Reshaping a minibinder for a Rap1a domain protein

The starting design is a helical minibinder of 92 residues, modelled against a Rap1a immunity protein domain-containing protein from Methylobacter tundripaludum.

Target sequence: MKASKLILIATMLMPISVNAGFNAFINGQKLHDKSTAYKNGDIDNAELYDAGAYVYYVMGVVDATIGSGLFCPQNITSDQAANVVSKYLNEHPELWSSSAESLVKAALMKEWPCPK

Starting design: SKLKKILKEIKKLAKALKKKGLTKEEKLKIVQELARLIYTFFKEFEIEPPLEYIDFFIIAGAGNPDLITDEVVKAGLKLAKETEKAIEEALS

Folding the sequences together gives this model.
Amino acid sequence: MKASKLILIATMLMPISVNAGFNAFINGQKLHDKSTAYKNGDIDNAELYDAGAYVYYVMGVVDATIGSGLFCPQNITSDQAANVVSKYLNEHPELWSSSAESLVKAALMKEWPCPK
Amino acid sequence: SKLKKILKEIKKLAKALKKKGLTKEEKLKIVQELARLIYTFFKEFEIEPPLEYIDFFIIAGAGNPDLITDEVVKAGLKLAKETEKAIEEALS
Repeated sequence: MKASKLILIATMLMPISVNAGFNAFINGQKLHDKSTAYKNGDIDNAELYDAGAYVYYVMGVVDATIGSGLFCPQNITSDQAANVVSKYLNEHPELWSSSAESLVKAALMKEWPCPK
Repeated sequence: SKLKKILKEIKKLAKALKKKGLTKEEKLKIVQELARLIYTFFKEFEIEPPLEYIDFFIIAGAGNPDLITDEVVKAGLKLAKETEKAIEEALS
């Protein structure tokens, strides 16, 4: 009983101290903002940049994780991955404070689950 | 048709980009407009742009005239020509 309270206090204090170890450059909010540029059909110059940056971010996560067993696509294109991630972000605004990388992974895992 | 309008404007901008004596600022404006038209083509027709098109969109959208090197201009003209061919095939 006392050990579980000490663990809770330690984990609460440790996350506050250790949150400095969370080194994500961008979160879901920033990624979602760029994804809206990607989805626009009538694009301006700043949105051209953000649309391209969005696609490259998604491709980077795909490249880093393809073949790891995390997700199992049969065939994947940058556009398919970008659209899958955009849909996931739109469905989960409550998660946008999380790292963009984790949200991209979650979207890929949901769309292309691996067989057990 | 909308494809004919896009094709006409791409050809006009490509011709303008070939002119000698353009400043980097003038090249940037043409490159940006060209990039937006090419992007509109891909979105309107749900075609996936190859990676070099995405690279061109980023460079155009960055808005920095110093990035509009001769190699960028050459790439933009190449992409314009490839997009024109794709539109011409769709129209035939």

The binder's second helix lays Gln32, Arg36, Tyr39 and Lys43 along the target's stretch from Tyr38 to Leu48. Its third helix covers a largely hydrophobic patch around target Tyr49, Gly52, Tyr56 and Met59, and the connecting loop reaches target Thr77 and Asp79. Every structure and binding outcome here is computed, not measured. Each trial is compared with the reference, the best design so far.

1. What do R36A and D55E do to affinity? They lower predicted affinity sharply, leaving no reliable bound model. Alanine cannot replace binder Arg36's hydrogen bond to target Asn45 or its reach across Ile43, Asp44 and Leu48. The longer glutamate may also spoil binder Asp55's hydrogen bond to target Tyr56.

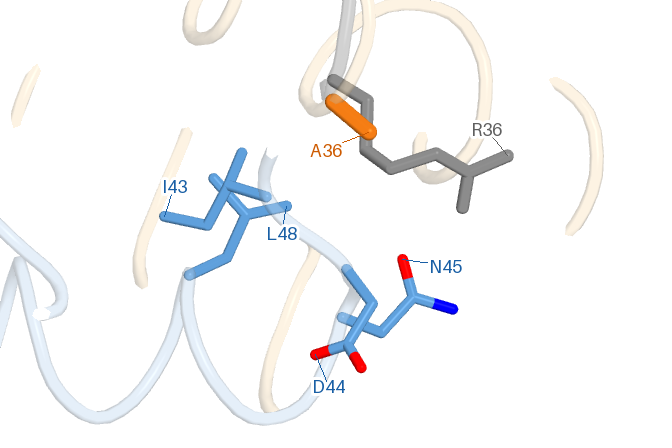
R36A beside target Ile43, Asp44, Asn45 and Leu48, with the old side chain gray, the new one orange and target residues blue. These views use one predicted model apiece and draw its polar contacts as dashes; a bond that most other predictions lack is treated as absent in the text.

2. How does binding fare with K43F and G61R? It is predicted to be badly impaired, with the binder's placement uncertain. Phenylalanine cannot make binder Lys43's hydrogen bond to the target's Tyr38 backbone. Binder Gly61 just grazes target Leu48 and Tyr49, where arginine probably lacks room.

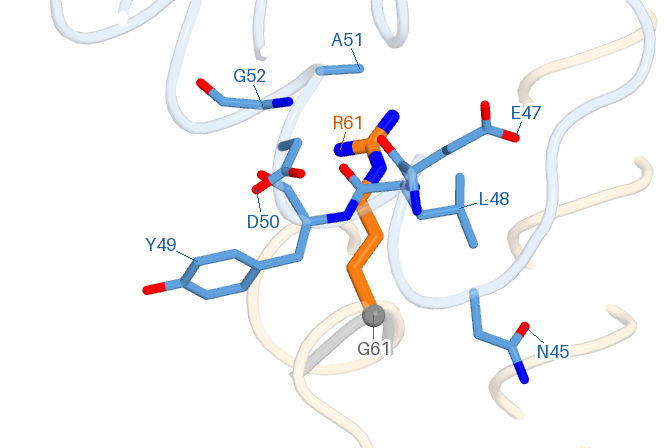
G61R laid onto the earlier pose, near target Asn45, Leu48 and Tyr49.

3. Do I58L and A62S sacrifice binding strength? Yes, much of the predicted strength goes. In the third helix, Ile58 rests on target Tyr49, Gly52 and Tyr56, and Ala62 on that same Tyr49. Altered branching and a polar hydroxyl may disturb this fit, though no dependable model shows how.

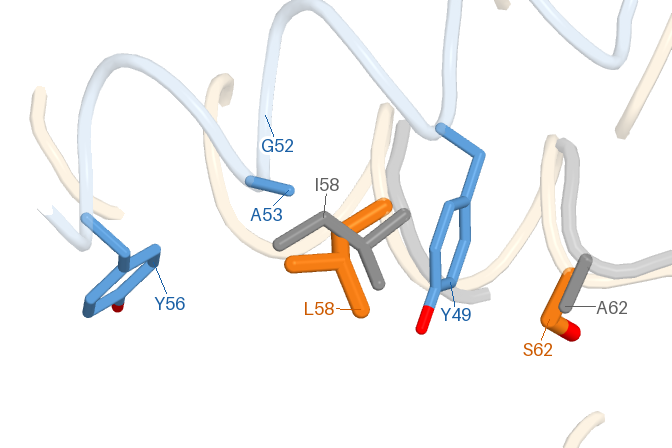
I58L and A62S with target Tyr49, Gly52 and Tyr56.

4. Could E48T, L51F and D55N give a tighter hold? No, the predicted hold is looser and its geometry unclear. Threonine may be too short for binder Glu48's hydrogen bonds to target Thr77 and the Asp79 backbone. The other mutations alter the packing and hydrogen bonding available to target Tyr56.

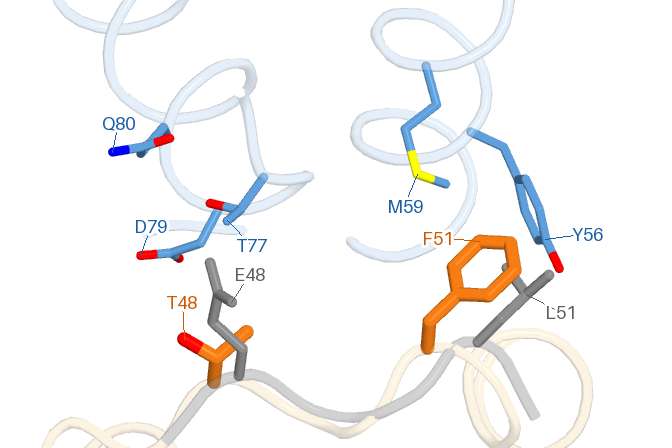
E48T and L51F with target Tyr56, Met59, Thr77 and Asp79.

5. Does the design bind better with A35W and R36Y? No, predicted binding is far worse, with no trustworthy docking. Binder Ala35 only brushes target Leu48, while binder Arg36 lies against it and bonds to target Asn45. Neighbouring aromatic rings could crowd this part of the second helix.

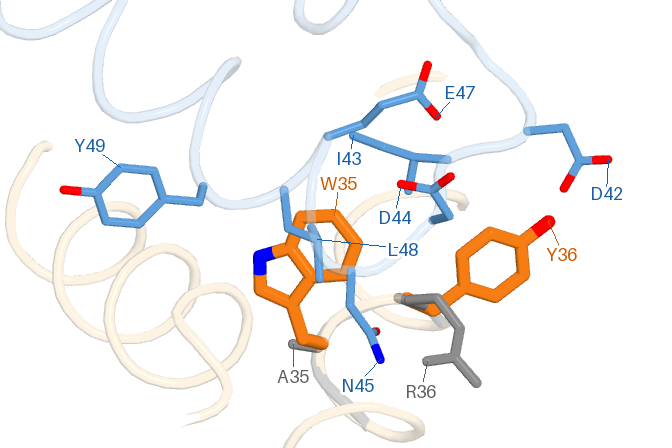
A35W and R36Y overlaid on the earlier pose, near target Ile43, Asn45 and Leu48.

6. Do A35L and Y39F raise, lower or preserve binding? They greatly lower it in the prediction, and the complex is poorly defined. Phenylalanine lacks the hydroxyl linking binder Tyr39 to the target backbone at Tyr38 and Asn40, while leucine adds bulk beside target Leu48. Their effects cannot be separated here.

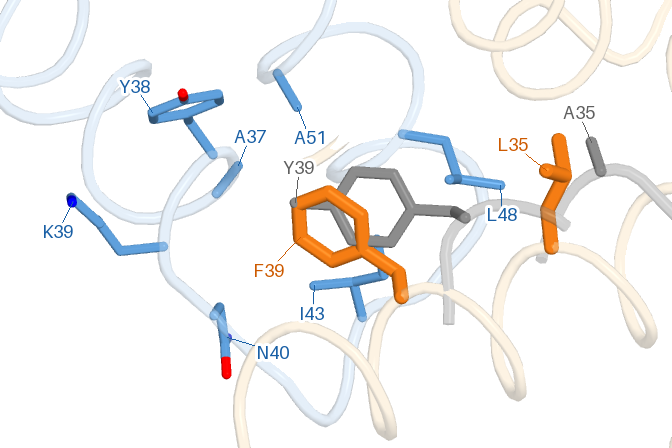
A35L and Y39F with target Tyr38, Asn40, Ile43 and Leu48.

7. What happens to affinity with Y39V and I54S? Computed affinity falls steeply, and no convincing arrangement emerges. Both side chains shrink, probably giving up the packing of binder Tyr39 against target Ile43 and Leu48, and of binder Ile54 against target Gly52 and Tyr56.

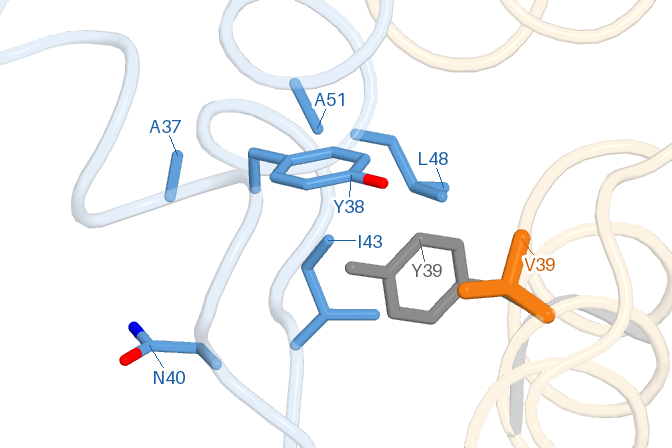
Y39V placed on the earlier pose, near target Tyr38, Ile43 and Leu48.

8. What is the binding outcome of Q32L and I58Y? Modelled binding is severely impaired, with no settled placement. Leucine cannot reproduce binder Gln32's hydrogen bond to target Asn45. Binder position 58 faces target Gly52, where the helices approach closely and tyrosine may be too large.

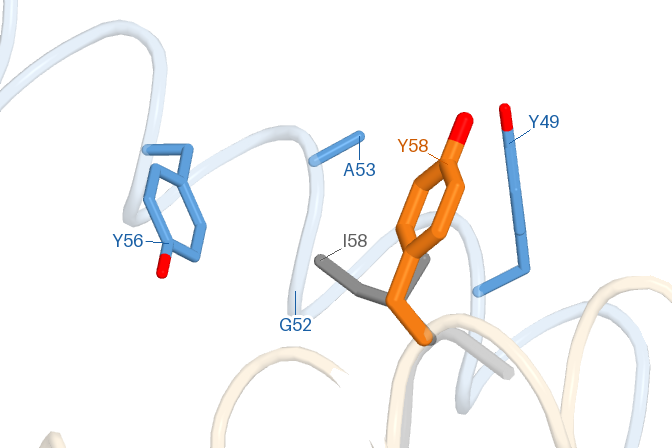
I58Y laid onto the earlier pose, facing target Tyr49, Gly52 and Tyr56.

9. Is strength sacrificed with R36D and Y39T? Yes, the predicted loss is large and the docking unreliable. Both replacements probably fall short of target Ile43 and Leu48, which the original residues cover. Aspartate also brings negative charge near target Asp44.

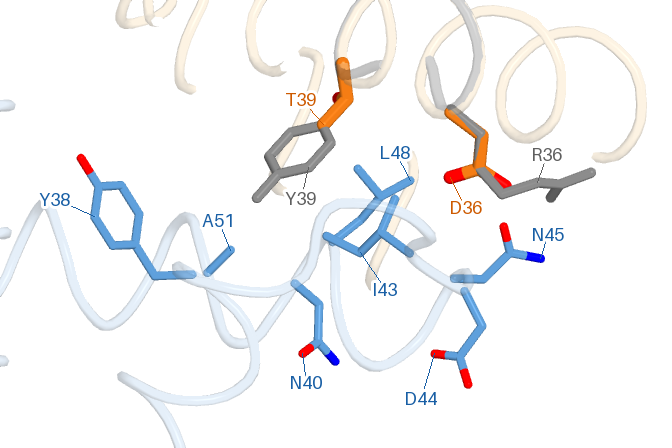
R36D and Y39T overlaid on the earlier pose, near target Ile43, Asp44 and Leu48.

10. Could Y39F and I47M tighten the hold? Yes, the predicted hold is tighter, and this becomes the reference. Binder Phe39 gives up tyrosine's hydrogen bonds but keeps target Ile43 and Leu48 and adds Ala51, a nonpolar setting that plausibly suits it. Binder Met47 makes no lasting contact. In hindsight, A35L looks the likelier problem in trial 6.

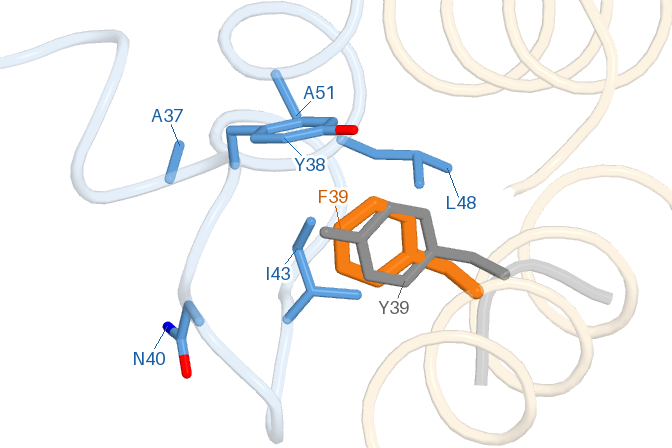
Y39F with target Ile43, Leu48 and Ala51.

11. Is binding better with Q32R, F39Y and E48P? No, it is predicted to be worse. Binder Arg32 still touches target Asn45 but loses the hydrogen bond, and binder Pro48 loses the one to target Thr77. The restored tyrosine bonds to the target's Tyr38 backbone but leaves Ala51, apparently too little compensation.

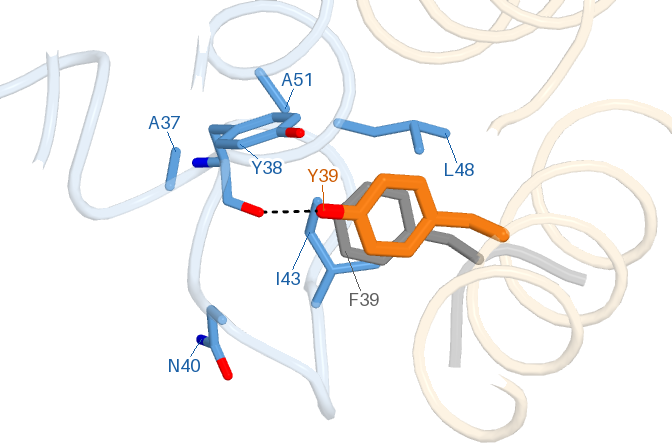
F39Y with target Tyr38, Ile43, Leu48 and Ala51.

12. Is binding raised, lowered or preserved by F39W and I54H? Predicted binding drops a long way, without a credible complex. Tryptophan may overfill binder Phe39's site among target Ile43, Leu48 and Ala51, while histidine puts a polar ring where binder Ile54 offered hydrophobic packing.

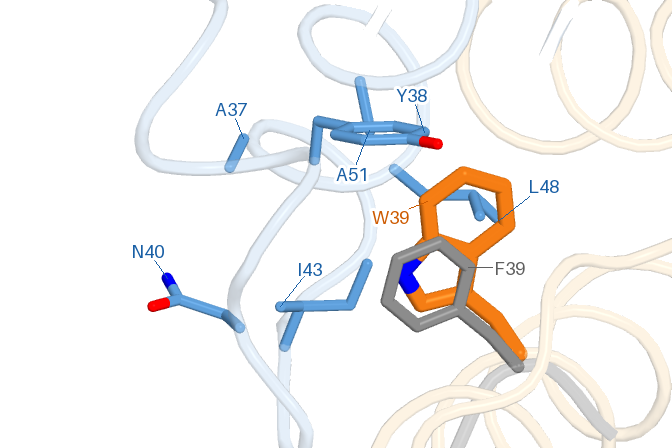
F39W with target Ile43, Leu48 and Ala51.

13. What do L17F and P49A do to affinity? They leave predicted affinity about the same, so neither is kept. Binder position 17, in the first helix, has no steady contact either way, and binder Ala49 merely skims target Ser78. Binder Arg36 loses its packing against target Asn45 at little apparent cost.

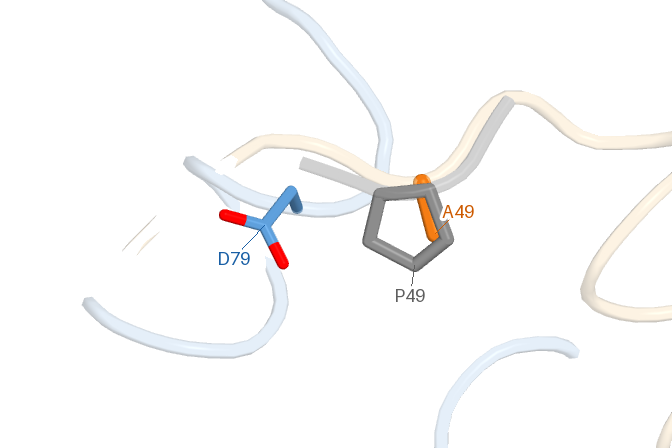
P49A near target Asp79.

14. How does binding respond to F39H, P49N and L51W? Predicted binding improves, and all three enter the reference. Binder His39 trades contact with target Leu48 and Ala51 for Tyr38, Gly41 and a hydrogen bond to the Asn40 backbone. Binder Asn49 bonds through its backbone to target Asp79, plausibly using the amide hydrogen that proline lacks. Binder position 51 shifts from target Tyr56 to Met59. Other contacts come and go too, so no single mutation earns the credit.

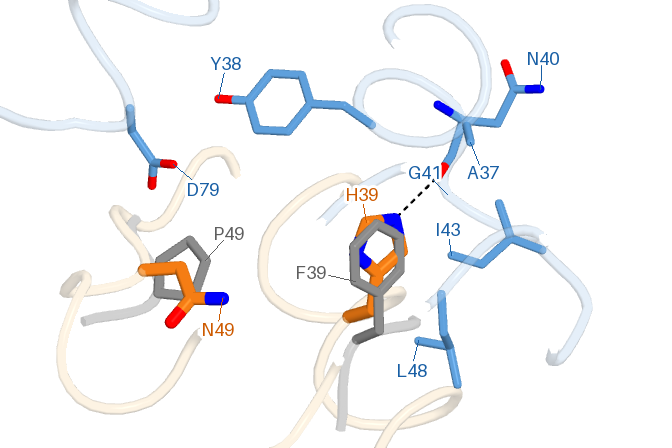
F39H and P49N with target Tyr38, Asn40, Gly41 and Asp79.

15. Do T40K and W51I sacrifice strength? No, predicted strength improves, and both are carried forward. Binder Lys40 exchanges threonine's hydrogen bond to the target's Gly41 backbone for a salt bridge with target Asp42. Binder Ile51 keeps target Met59 with less bulk. The charge pairing may explain the gain, although binder Glu44 now also sits near the like-charged Asp42.

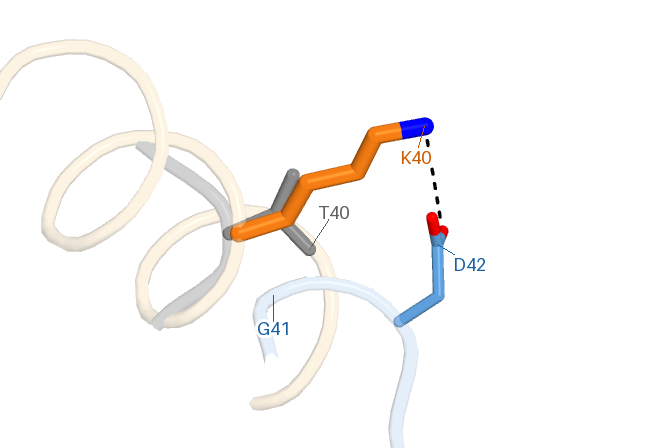
T40K with target Gly41 and Asp42.

16. Might H39F, E48S and I58L give a firmer grip? No, the modelled grip loosens. Binder Phe39 touches more of the target but loses the hydrogen bond to its Asn40 backbone, and binder Ser48 no longer bonds to target Thr77. Binder Leu58 retains the old contacts and adds target Ala53. Here, extra packing seems not to repay the lost polar contacts.

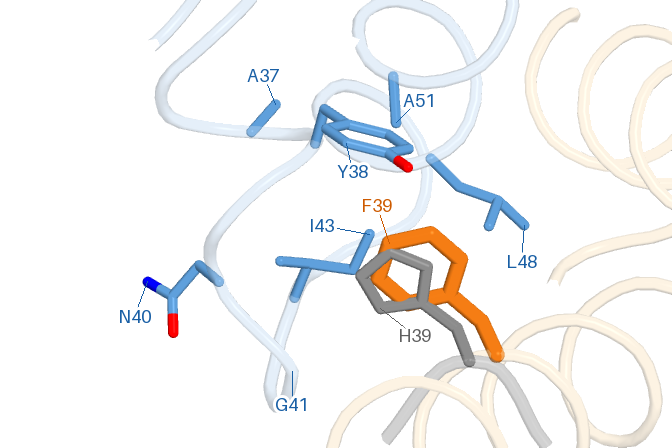
H39F with target Asn40, Ile43, Leu48 and Ala51.

17. Does the design bind better with Q32Y, K43E and I58E? No, it is predicted to bind far worse, and its position becomes doubtful. Binder Glu58 would bury a charge among target Tyr49, Gly52 and Tyr56. The other mutations endanger hydrogen bonds to target Asn45 and Tyr38.

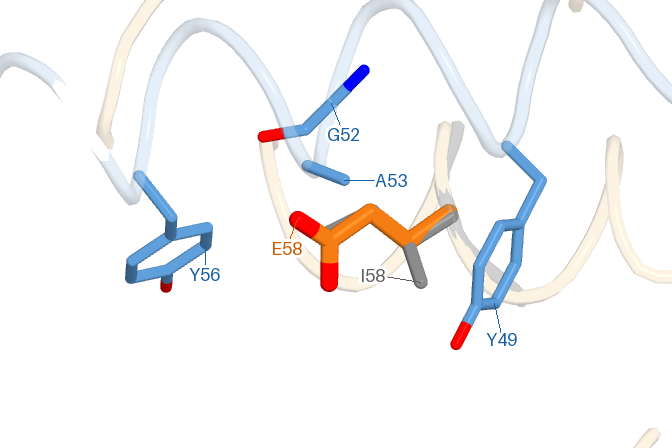
I58E placed on the earlier pose, facing target Tyr49, Gly52 and Tyr56.

18. Do M47R, G61E and A62L raise, lower or preserve binding? They lower computed binding greatly, leaving no clear bound arrangement. Binder Met47 hardly meets target Asp79, so a likelier cause is crowding around target Tyr49, where the small binder residues Gly61 and Ala62 sit.

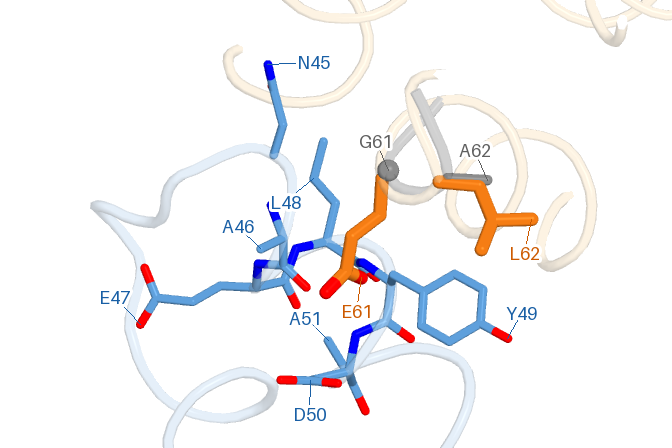
G61E and A62L overlaid on the earlier pose, near target Asn45, Leu48 and Tyr49.

The best design overall comes from trial 15 and is predicted to bind far better than the start, with a confidently modelled interface. It carries Y39H, T40K, I47M, P49N and L51I.

Final design: SKLKKILKEIKKLAKALKKKGLTKEEKLKIVQELARLIHKFFKEFEMENPIEYIDFFIIAGAGNPDLITDEVVKAGLKLAKETEKAIEEALS

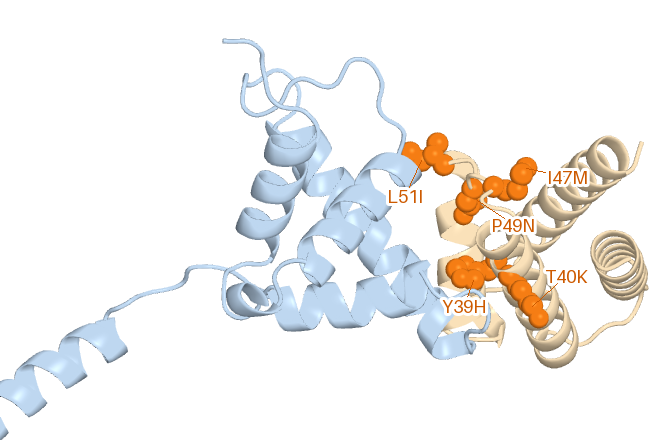
The final complex, with the target pale blue, the binder pale orange and side chains that differ from the start as orange spheres.

Because the mutations always come in groups, the preferences of single positions are inferences. Over the target's Tyr49, Gly52, Tyr56 and Met59, the predictions favor medium-sized aliphatic side chains, here binder Ile51, Ile54 and Ile58, with binder Asp55 hydrogen bonding to target Tyr56. Near target Leu48 and Tyr49, they favor keeping binder Ala35, Gly61 and Ala62 small.

Around that patch, they favor matched polar partners. Binder Gln32 and Arg36 serve target Asn45, binder His39 and Lys43 meet the target backbone at Asn40 and Tyr38, and binder Lys40 offers a positive charge to target Asp42. In the binder's loop, Glu48 reaches target Thr77, and a non-proline residue at 49 frees the backbone to bond with target Asp79. The changes to avoid, by these predictions, are bulk at binder positions 35, 61 and 62, polar or aromatic residues at 54 and 58, and shorter side chains at 36 and 48.